Engineer: The target is a GWxTD domain-containing protein from a marine sediment metagenome, and the binder is a nanobody.

Target sequence: MLWAIEKAKFGQTFISYGSKYLDFDIRFDRERKEIEISIPVSSLSFRAEDGLLKADFEFKFFINEKGGLKRDEFTRLRSFAKPEDDVLQLEEIIFNFPYDLKPGKYYFDVLLIGKDGIGKARKIFEIKV

Starting nanobody: QVQLVESGGGLVQAGGSLKVSCAASGRSISKYTLAWFRQAPGKEREFVSGINSKGDTYYADSVKGRFTISRDNTKNTVSLQMDSLKPEDTAVYYCAAGLNGNVNILPPGFLLYWGQGTQVTVSS

Backbone model:
Amino acid sequence: MLWAIEKAKFGQTFISYGSKYLDFDIRFDRERKEIEISIPVSSLSFRAEDGLLKADFEFKFFINEKGGLKRDEFTRLRSFAKPEDDVLQLEEIIFNFPYDLKPGKYYFDVLLIGKDGIGKARKIFEIKV
Amino acid sequence: QVQLVESGGGLVQAGGSLKVSCAASGRSISKYTLAWFRQAPGKEREFVSGINSKGDTYYADSVKGRFTISRDNTKNTVSLQMDSLKPEDTAVYYCAAGLNGNVNILPPGFLLYWGQGTQVTVSS
């Protein structure tokens, strides 16, 4: 697979792999001690169920300190369910994940998996904390 | 709510062409993915073609190269130009709409709105 070096909306450099249809961006909120993932609604596909539009996600995180010893790996699940009219007004979906890091530079290697084979995307971000 | 109404179906000889259209009302289709499905007697409904809000298109292998999907957000319509028609293309053709960025994966359960269908019959 061909990969490219790109810039995220928050200025960090990343390398992306995978589906052209599933997309996301990342930032680290040091004050709140959270990883924030934002997913454009236009890149998602939704199931219609019980009057709601639904999507389910698995996030795999591999975090490595640049020039240091910190290494971490974990998986998180998140679900989205909203009425059609609410979804039509959204530009992006935001998920937050509690996580703490000391100041430094890190590689965030993130794999996002959408349920039912909707797609997956992997991006490696260089993030200054 | 979105209402979808197909038109343009009919009888055509093998090798011929036909264009089916779908008019949407109630809401602009500009944010929706539109798709065509078809169902022949005794068979399951099958995907034919899709077009997302960005204009990306996808076609079932059985129609690729012969069918062309298009949308007109100003007229609130989606169309399917069907060329080089074969008897096996005979079916009721259904227009459908959903919120689906990935046009390569359009299961029926991901589509919110369906039209009533229009009959296409291709004679030998």

What does the site look like?

Analyst: It spans a target strand from Ser45 to Ala48, a helix bearing Glu84, Asp85, Val87 and Leu88, and loops around Tyr21 and Gly117. Numbering runs sequentially along each chain, with no antibody scheme. All structures and binding outcomes here are computed rather than measured.

Engineer: In the binder's CDR3, Gly101 hydrogen-bonds through its backbone to target Leu44 and Ser45, and Tyr113 bonds to target Glu84. Do G101L and Y113H leave binding intact?

Analyst: Yes, predicted binding is essentially untouched, and the starting nanobody remains the parent sequence, which only an improvement replaces. His113 keeps the Glu84 bond. Leu101 rests against target Tyr21, Ser43 and Leu44 but loses the Leu44 bond. CDR2 gains contacts with Tyr21 while CDR3 loses some with Ser45, so gains and losses may cancel.

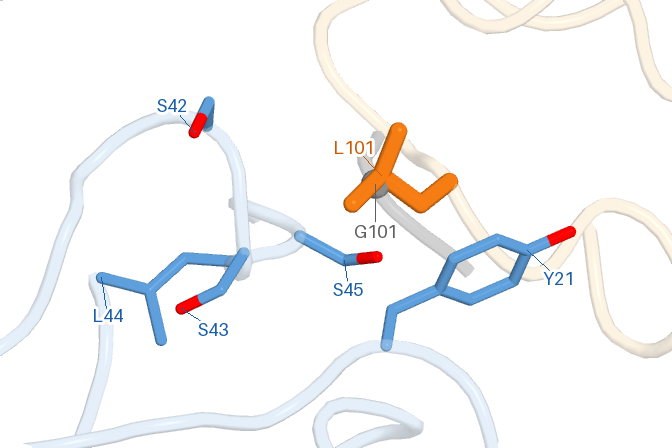
G101L near target Tyr21 and Ser42 to Ser45, with the old residue gray, the new one orange and the target's residues blue. In every panel, a dashed line is a polar contact in that particular model; only those that persist from model to model count as bonds in the text.

Engineer: Binder Leu99 pairs backbones with target Phe46 and nestles against target Leu53, Val87 and Leu88. Binder Gly109 pairs backbones with target Ala48. Does the L99I, G109P variant bind better or worse than the parent sequence?

Analyst: Worse; predicted binding drops. Ile99 still makes hydrophobic contacts, but both backbone pairings disappear. Proline has no amide hydrogen to donate, and isoleucine branches close to the backbone, so either could disturb the fit along the strand.

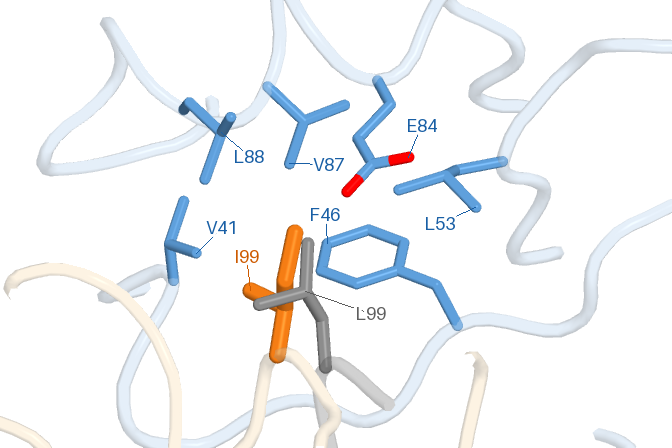
L99I among target Phe46, Leu53, Val87 and Leu88.

Engineer: Binder Tyr32 and Tyr113 both hydrogen-bond to target Glu84, and Tyr32 also touches target Leu88. With Y32S and Y113K, does the binder become less sticky?

Analyst: Yes, far less sticky in the prediction, which yields no reliable complex. Serine may be too short to reach Glu84, and lysine's charge apparently fails to compensate for removing the two rings.

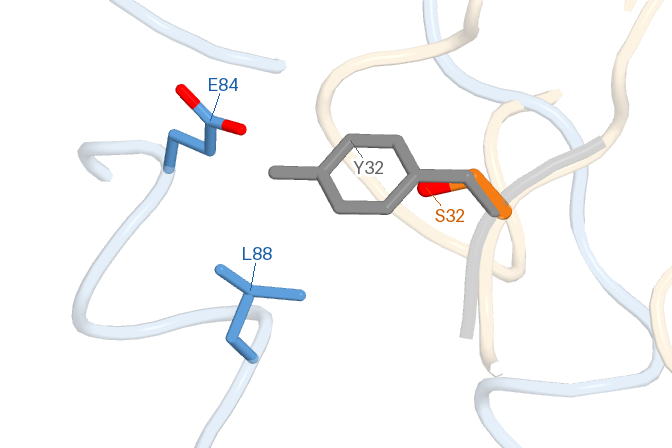
Y32S overlaid on the parent pose, near target Glu84 and Leu88.

Engineer: Binder Gly101 bonds to target Leu44 and Ser45, while its neighbor Asn102 touches target Tyr21 and also bonds to Ser45. Do G101W and N102M hurt binding?

Analyst: Yes, they hurt predicted binding. Trp101 contacts target Tyr21 and Leu44 and bonds to the backbone of target Ser43, but the Leu44 pairing goes. Met102 only grazes the target. The added bulk probably cannot repay the lost hydrogen bonds.

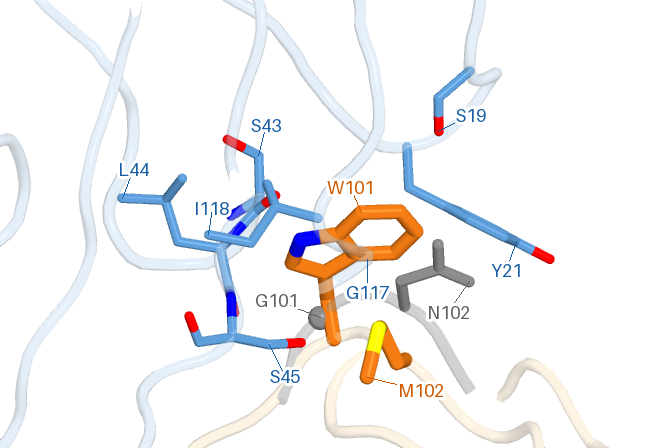
G101W and N102M near target Tyr21, Ser43, Leu44 and Ser45.

Engineer: Binder Leu99 and Gly109 hold the target strand at Phe46 and Ala48. Do L99G and G109N leave binding intact?

Analyst: No, they severely impair predicted binding, and no trustworthy pose emerges. Glycine would leave the target's hydrophobic patch uncovered, a plausible cause, though Asn109 may contribute.

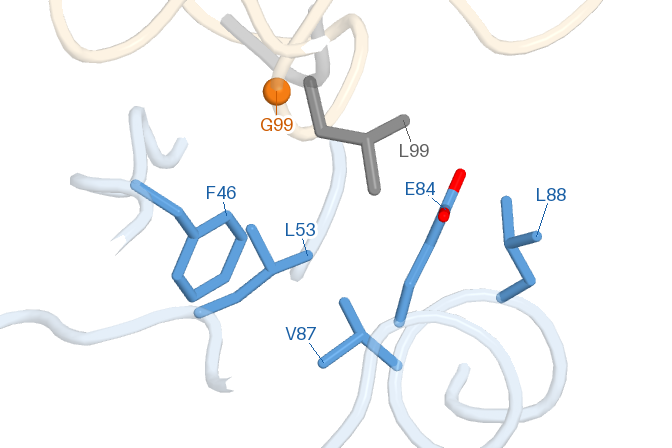
L99G overlaid on the parent pose, near target Phe46, Leu53, Val87 and Leu88.

Engineer: Binder Ile105 lies against target Gly117, and binder Pro107 has no lasting contact. I'm deciding whether to order the I105V, P107R variant. Does it bind better or worse?

Analyst: Better; predicted binding improves, and this becomes the parent sequence. Val105 only brushes the target, while Arg107 hydrogen-bonds to the backbone of target Asp116. Arginine's long reach may explain the gain, but neither mutation appears alone.

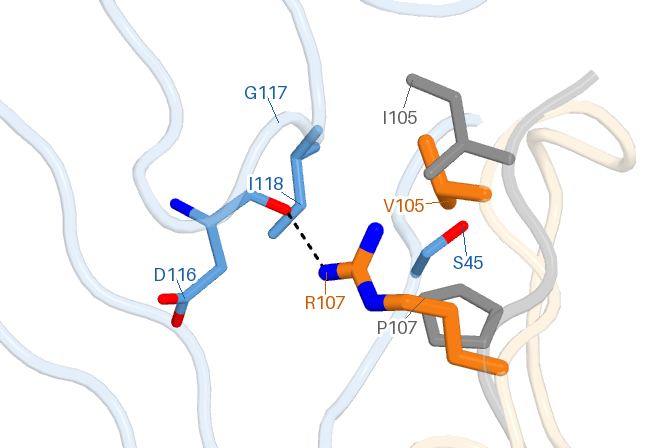
I105V and P107R near target Asp116, Gly117 and Ile118.

Engineer: In CDR1, binder Arg27 forms salt bridges with target Glu84 and Asp85. Binder Phe110 covers target Ser45, Phe46 and Arg47. With R27Y and F110N, is the binder less sticky?

Analyst: Yes, it is predicted to be far less sticky, with no dependable placement. Removing both a charge partner for the helix and a ring over the strand probably weakens two anchors at once.

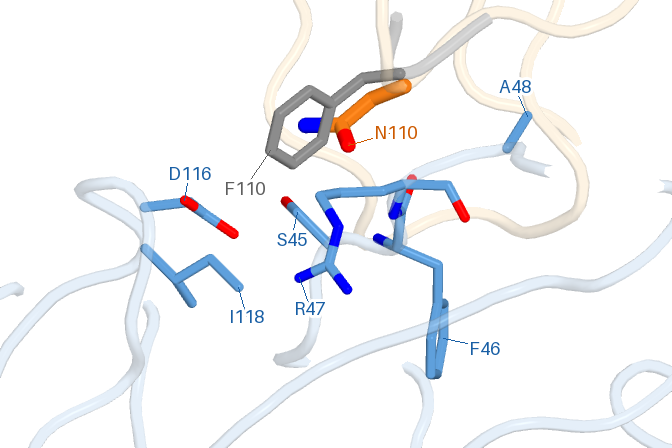
F110N overlaid on the parent pose, near target Ser45 to Ala48.

Engineer: R27Q replaces that same salt-bridging arginine, and G101Q replaces the glycine bonded to target Leu44 and Ser45. Do they hurt binding?

Analyst: Yes, predicted binding suffers greatly. Gln27 keeps only a hydrogen bond to target Asp85, and Gln101 pairs with target Ser42 instead. The pose shifts, and binder Leu99 loses its bond to target Phe46. Lost charge attraction and a displaced CDR3 could both matter.

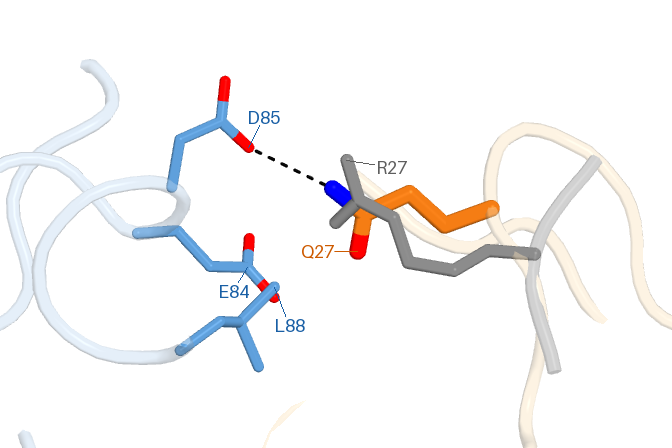
R27Q beside target Glu84, Asp85 and Leu88.

Engineer: Binder Val103 skims target Tyr21, and binder Gly109 pairs with target Ala48. Do V103I and G109S leave binding intact?

Analyst: No, they impair predicted binding. Ile103 still skims Tyr21 and Ser109 keeps the backbone bond, so the contacts do not explain the drop.

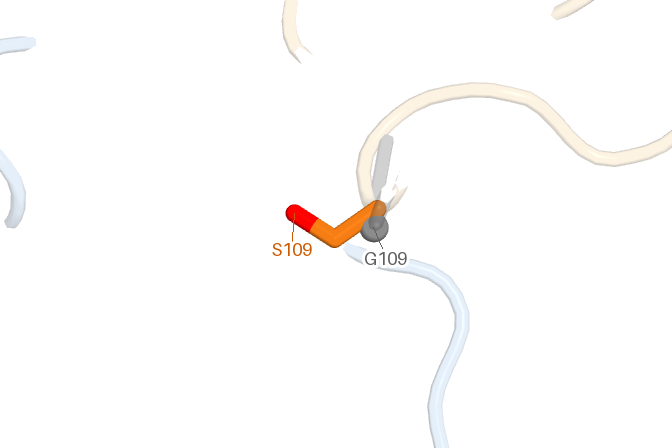
G109S, with no target residue near enough to be drawn.

Engineer: Binder Tyr32 bonds to target Glu84 and leans on it, while binder Leu99 sits among target Leu53, Val87 and Leu88. Is the Y32P, L99Q variant better or worse than the parent sequence?

Analyst: Far worse; predicted binding falls sharply, and no credible complex forms. Proline removes the hydroxyl and may bend CDR1, while glutamine would bring a polar amide to a greasy patch. Either could be responsible.

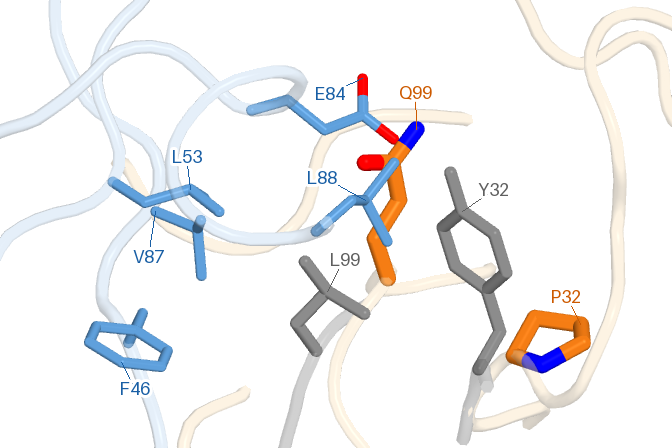
L99Q and Y32P overlaid on the parent pose, near target Phe46, Leu53, Glu84, Val87 and Leu88.

Engineer: Binder Gly101 and Asn102 both bond through their backbones to target Ser45. Gly101 also holds target Leu44, and Asn102 now bonds to the backbone of target Ile118. With G101D and N102D, does the binder become less sticky?

Analyst: Yes, it is computed to be much less sticky, and its placement is too uncertain to read contacts from. Adjacent carboxylates may be costly to strip of water, and they could repel each other or target Asp116.

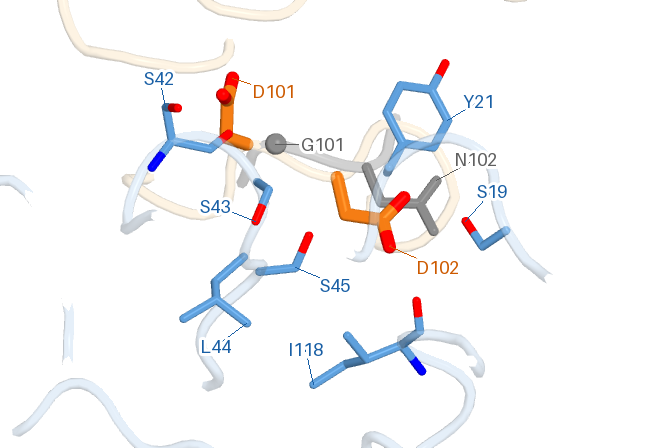
G101D and N102D overlaid on the parent pose, near target Tyr21, Ser42 to Ser45 and Ile118.

Engineer: Besides its bonds to target Ser45 and Ile118, binder Asn102 touches target Tyr21. Binder Val105 lightly contacts target Ser45, Gly117 and Ile118. Do N102Y and V105L hurt binding?

Analyst: Yes, they hurt computed binding. Tyr102 meets target Tyr21 and Ser43 and keeps the Ser45 bond, but loses the one to Ile118. Leu105 finds no stable contact. Together they may loosen the hold on the target loop around Gly117.

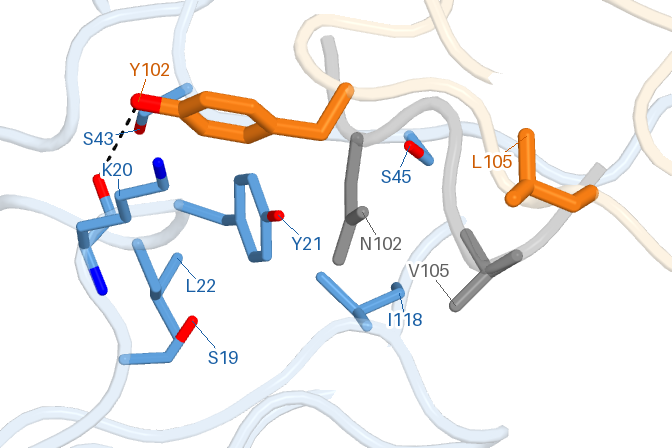
N102Y and V105L near target Tyr21, Ser43, Ser45 and Ile118.

Engineer: Binder Asn100 rests on target Ser45, and binder Gly109 has its backbone bond to target Ala48. Do N100A and G109K leave binding intact?

Analyst: Yes, and they improve predicted binding, so both join the parent sequence. Ala100 still touches Ser45. Lys109 forms a salt bridge with target Asp116, though the Ala48 bond is not seen here. Binder Phe110 also reaches Asp116, while binder Tyr32 stops leaning on target Glu84. The new charge pair is a likely contributor, but the smaller residue at 100 may help too.

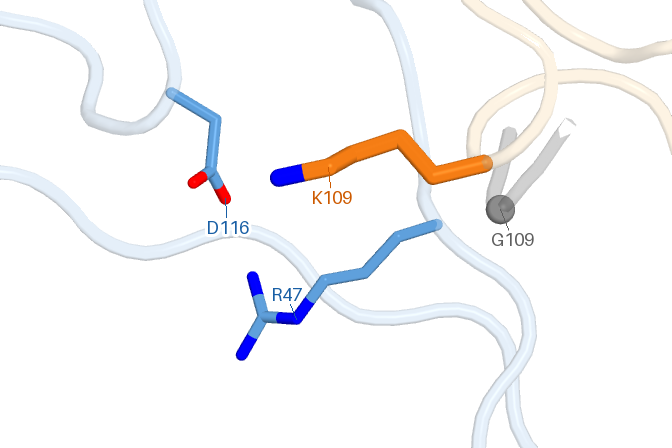
G109K near target Arg47 and Asp116.

Engineer: Binder Arg27 pairs with the charges of target Glu84 and Asp85, and binder Asp56, in CDR2, touches target Tyr21. Does the R27L, D56M variant bind better or worse?

Analyst: Much worse in the prediction, which settles on no reliable pose. Leucine cannot form those salt bridges. Every variant lacking Arg27 fares badly, suggesting that the acidic helix needs a positive partner, although each carries a second mutation.

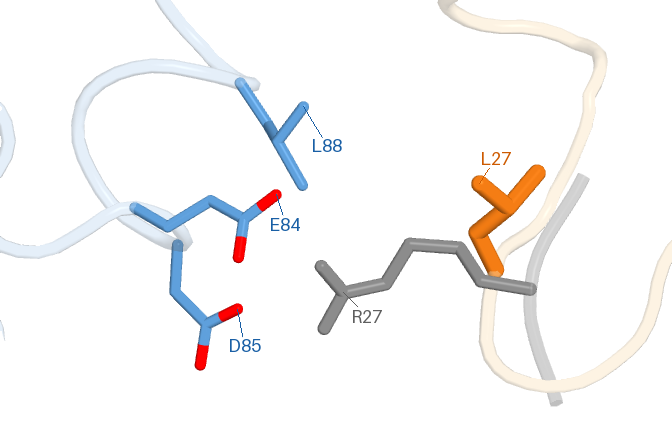
R27L near target Glu84, Asp85 and Leu88.

Engineer: Binder Gly101 still holds target Leu44 and Ser45 by its backbone, and binder Val105 just grazes target Gly117. With G101N and V105Y, is the binder less sticky?

Analyst: No, it is predicted to be stickier, and this becomes the parent sequence. Asn101 keeps both backbone bonds and adds hydrogen bonds to the backbones of target Tyr21 and Ser43. Tyr105 lies against target Asp116 and Gly117, and binder Asn102 moves its bond from target Ile118 to Gly117. A short, neutral amide may fit at 101 in a way that bulkier or charged side chains do not, but the tyrosine could share the credit.

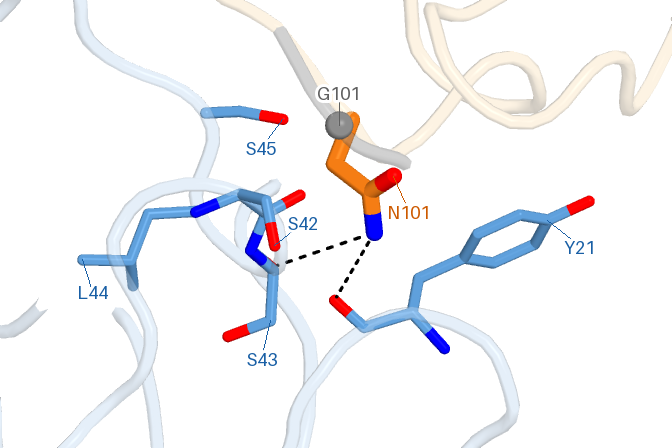
G101N near target Tyr21 and Ser42 to Ser45.

Engineer: Binder Ala100 touches target Ser45. Binder Lys109 bridges to target Asp116 and now pairs backbones with target Ala48 as well. Do A100N and K109S hurt binding?

Analyst: Yes, they badly hurt predicted binding. Asn100 bonds to the backbone of target Leu44, but Ser109 makes no persistent contact. Binder Asn104, Phe110 and Leu112 lose touch with target Tyr21, Phe46 and Ala48, respectively. Losing the salt bridge, restoring the larger residue at 100, or both may unseat CDR3.

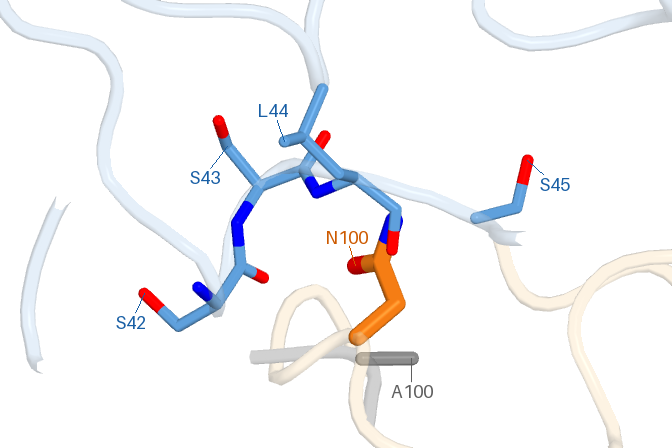
A100N near target Ser42 to Ser45, with the parent binder overlaid on the variant's pose.

Engineer: Binder Asn101 hydrogen-bonds to target Tyr21, Ser43, Leu44 and Ser45, and binder Leu112 tucks against target Ala48, Leu53 and Glu84. Do N101E and L112H leave binding intact?

Analyst: No, they greatly impair modelled binding. Of those hydrogen bonds, Glu101 keeps only the one to Ser45. His112 bonds to the backbone of target Phe46 but leaves Glu84, and binder Val103 and Asn104 come away from Tyr21. A carboxylate cannot donate hydrogen bonds as an amide can, which may explain part of the loss. Histidine may also be too polar for the leucine's place.

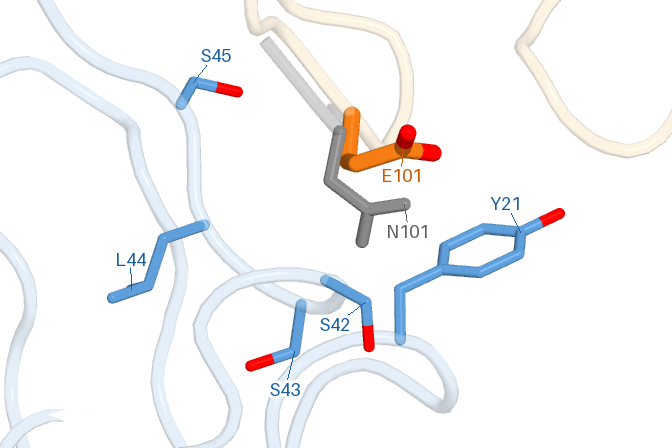
N101E near target Tyr21 and Ser42 to Ser45.

Engineer: Binder Tyr32 bonds to target Glu84 and touches target Leu88, and binder Val103 now sits against target Tyr21. Is the Y32T, V103I variant better or worse than the parent sequence?

Analyst: Far worse; predicted binding drops steeply, with no convincing pose. Threonine probably lacks the reach of tyrosine, consistent with the serine and proline variants at 32. However, V103I also appears in an earlier weakened variant, so it may add to the damage.

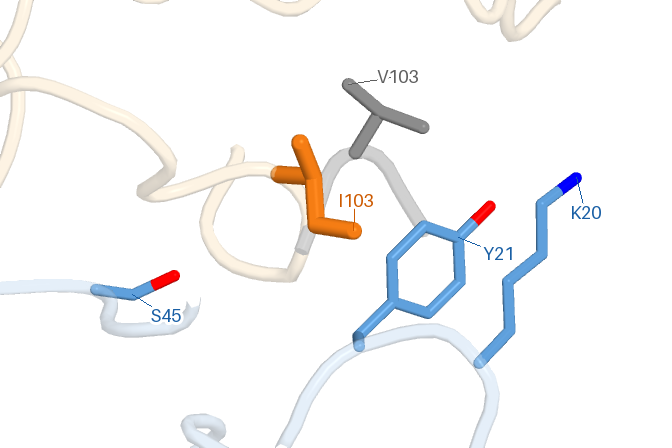
V103I overlaid on the parent pose, near target Lys20, Tyr21 and Ser45.

Engineer: Which design is best overall?

Analyst: The one carrying N100A, G101N, I105Y, P107R and G109K relative to the start. It is predicted to bind far better than the starting nanobody, with a confidently modelled interface.

Final nanobody: QVQLVESGGGLVQAGGSLKVSCAASGRSISKYTLAWFRQAPGKEREFVSGINSKGDTYYADSVKGRFTISRDNTKNTVSLQMDSLKPEDTAVYYCAAGLANNVNYLRPKFLLYWGQGTQVTVSS

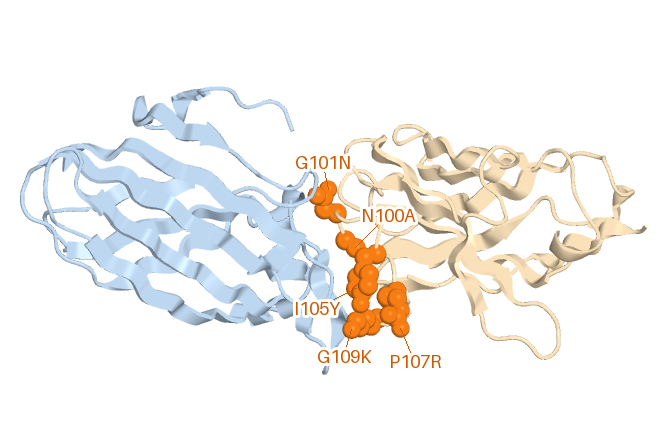
The whole final complex, with the target pale blue, the binder pale orange and the side chains that differ from the start as orange spheres.

Engineer: So what does this target want from a binder?

Analyst: At the target's acidic helix, the predictions favor a positive Arg27, with Tyr32 and Tyr113 as hydrogen-bond donors. Along the strand and its hydrophobic patch, they favor nonpolar binder Leu99, Phe110 and Leu112, with backbone pairing from binder positions 99, 101 and 109. They also favor a small Ala100 followed by neutral amides at 101 and 102 that bond to the target's backbone. Near target Asp116, they favor a positive Lys109 and an aromatic Tyr105. Binder Arg107 is retained, though it has no steady contact in the final model.

The predictions disfavor acidic residues at 101 and 102, tiny or polar residues at 99, serine at 109, and losing the charge at 27 or the rings at 32 and 110. Because the mutations all come in pairs, each single-position preference remains an inference.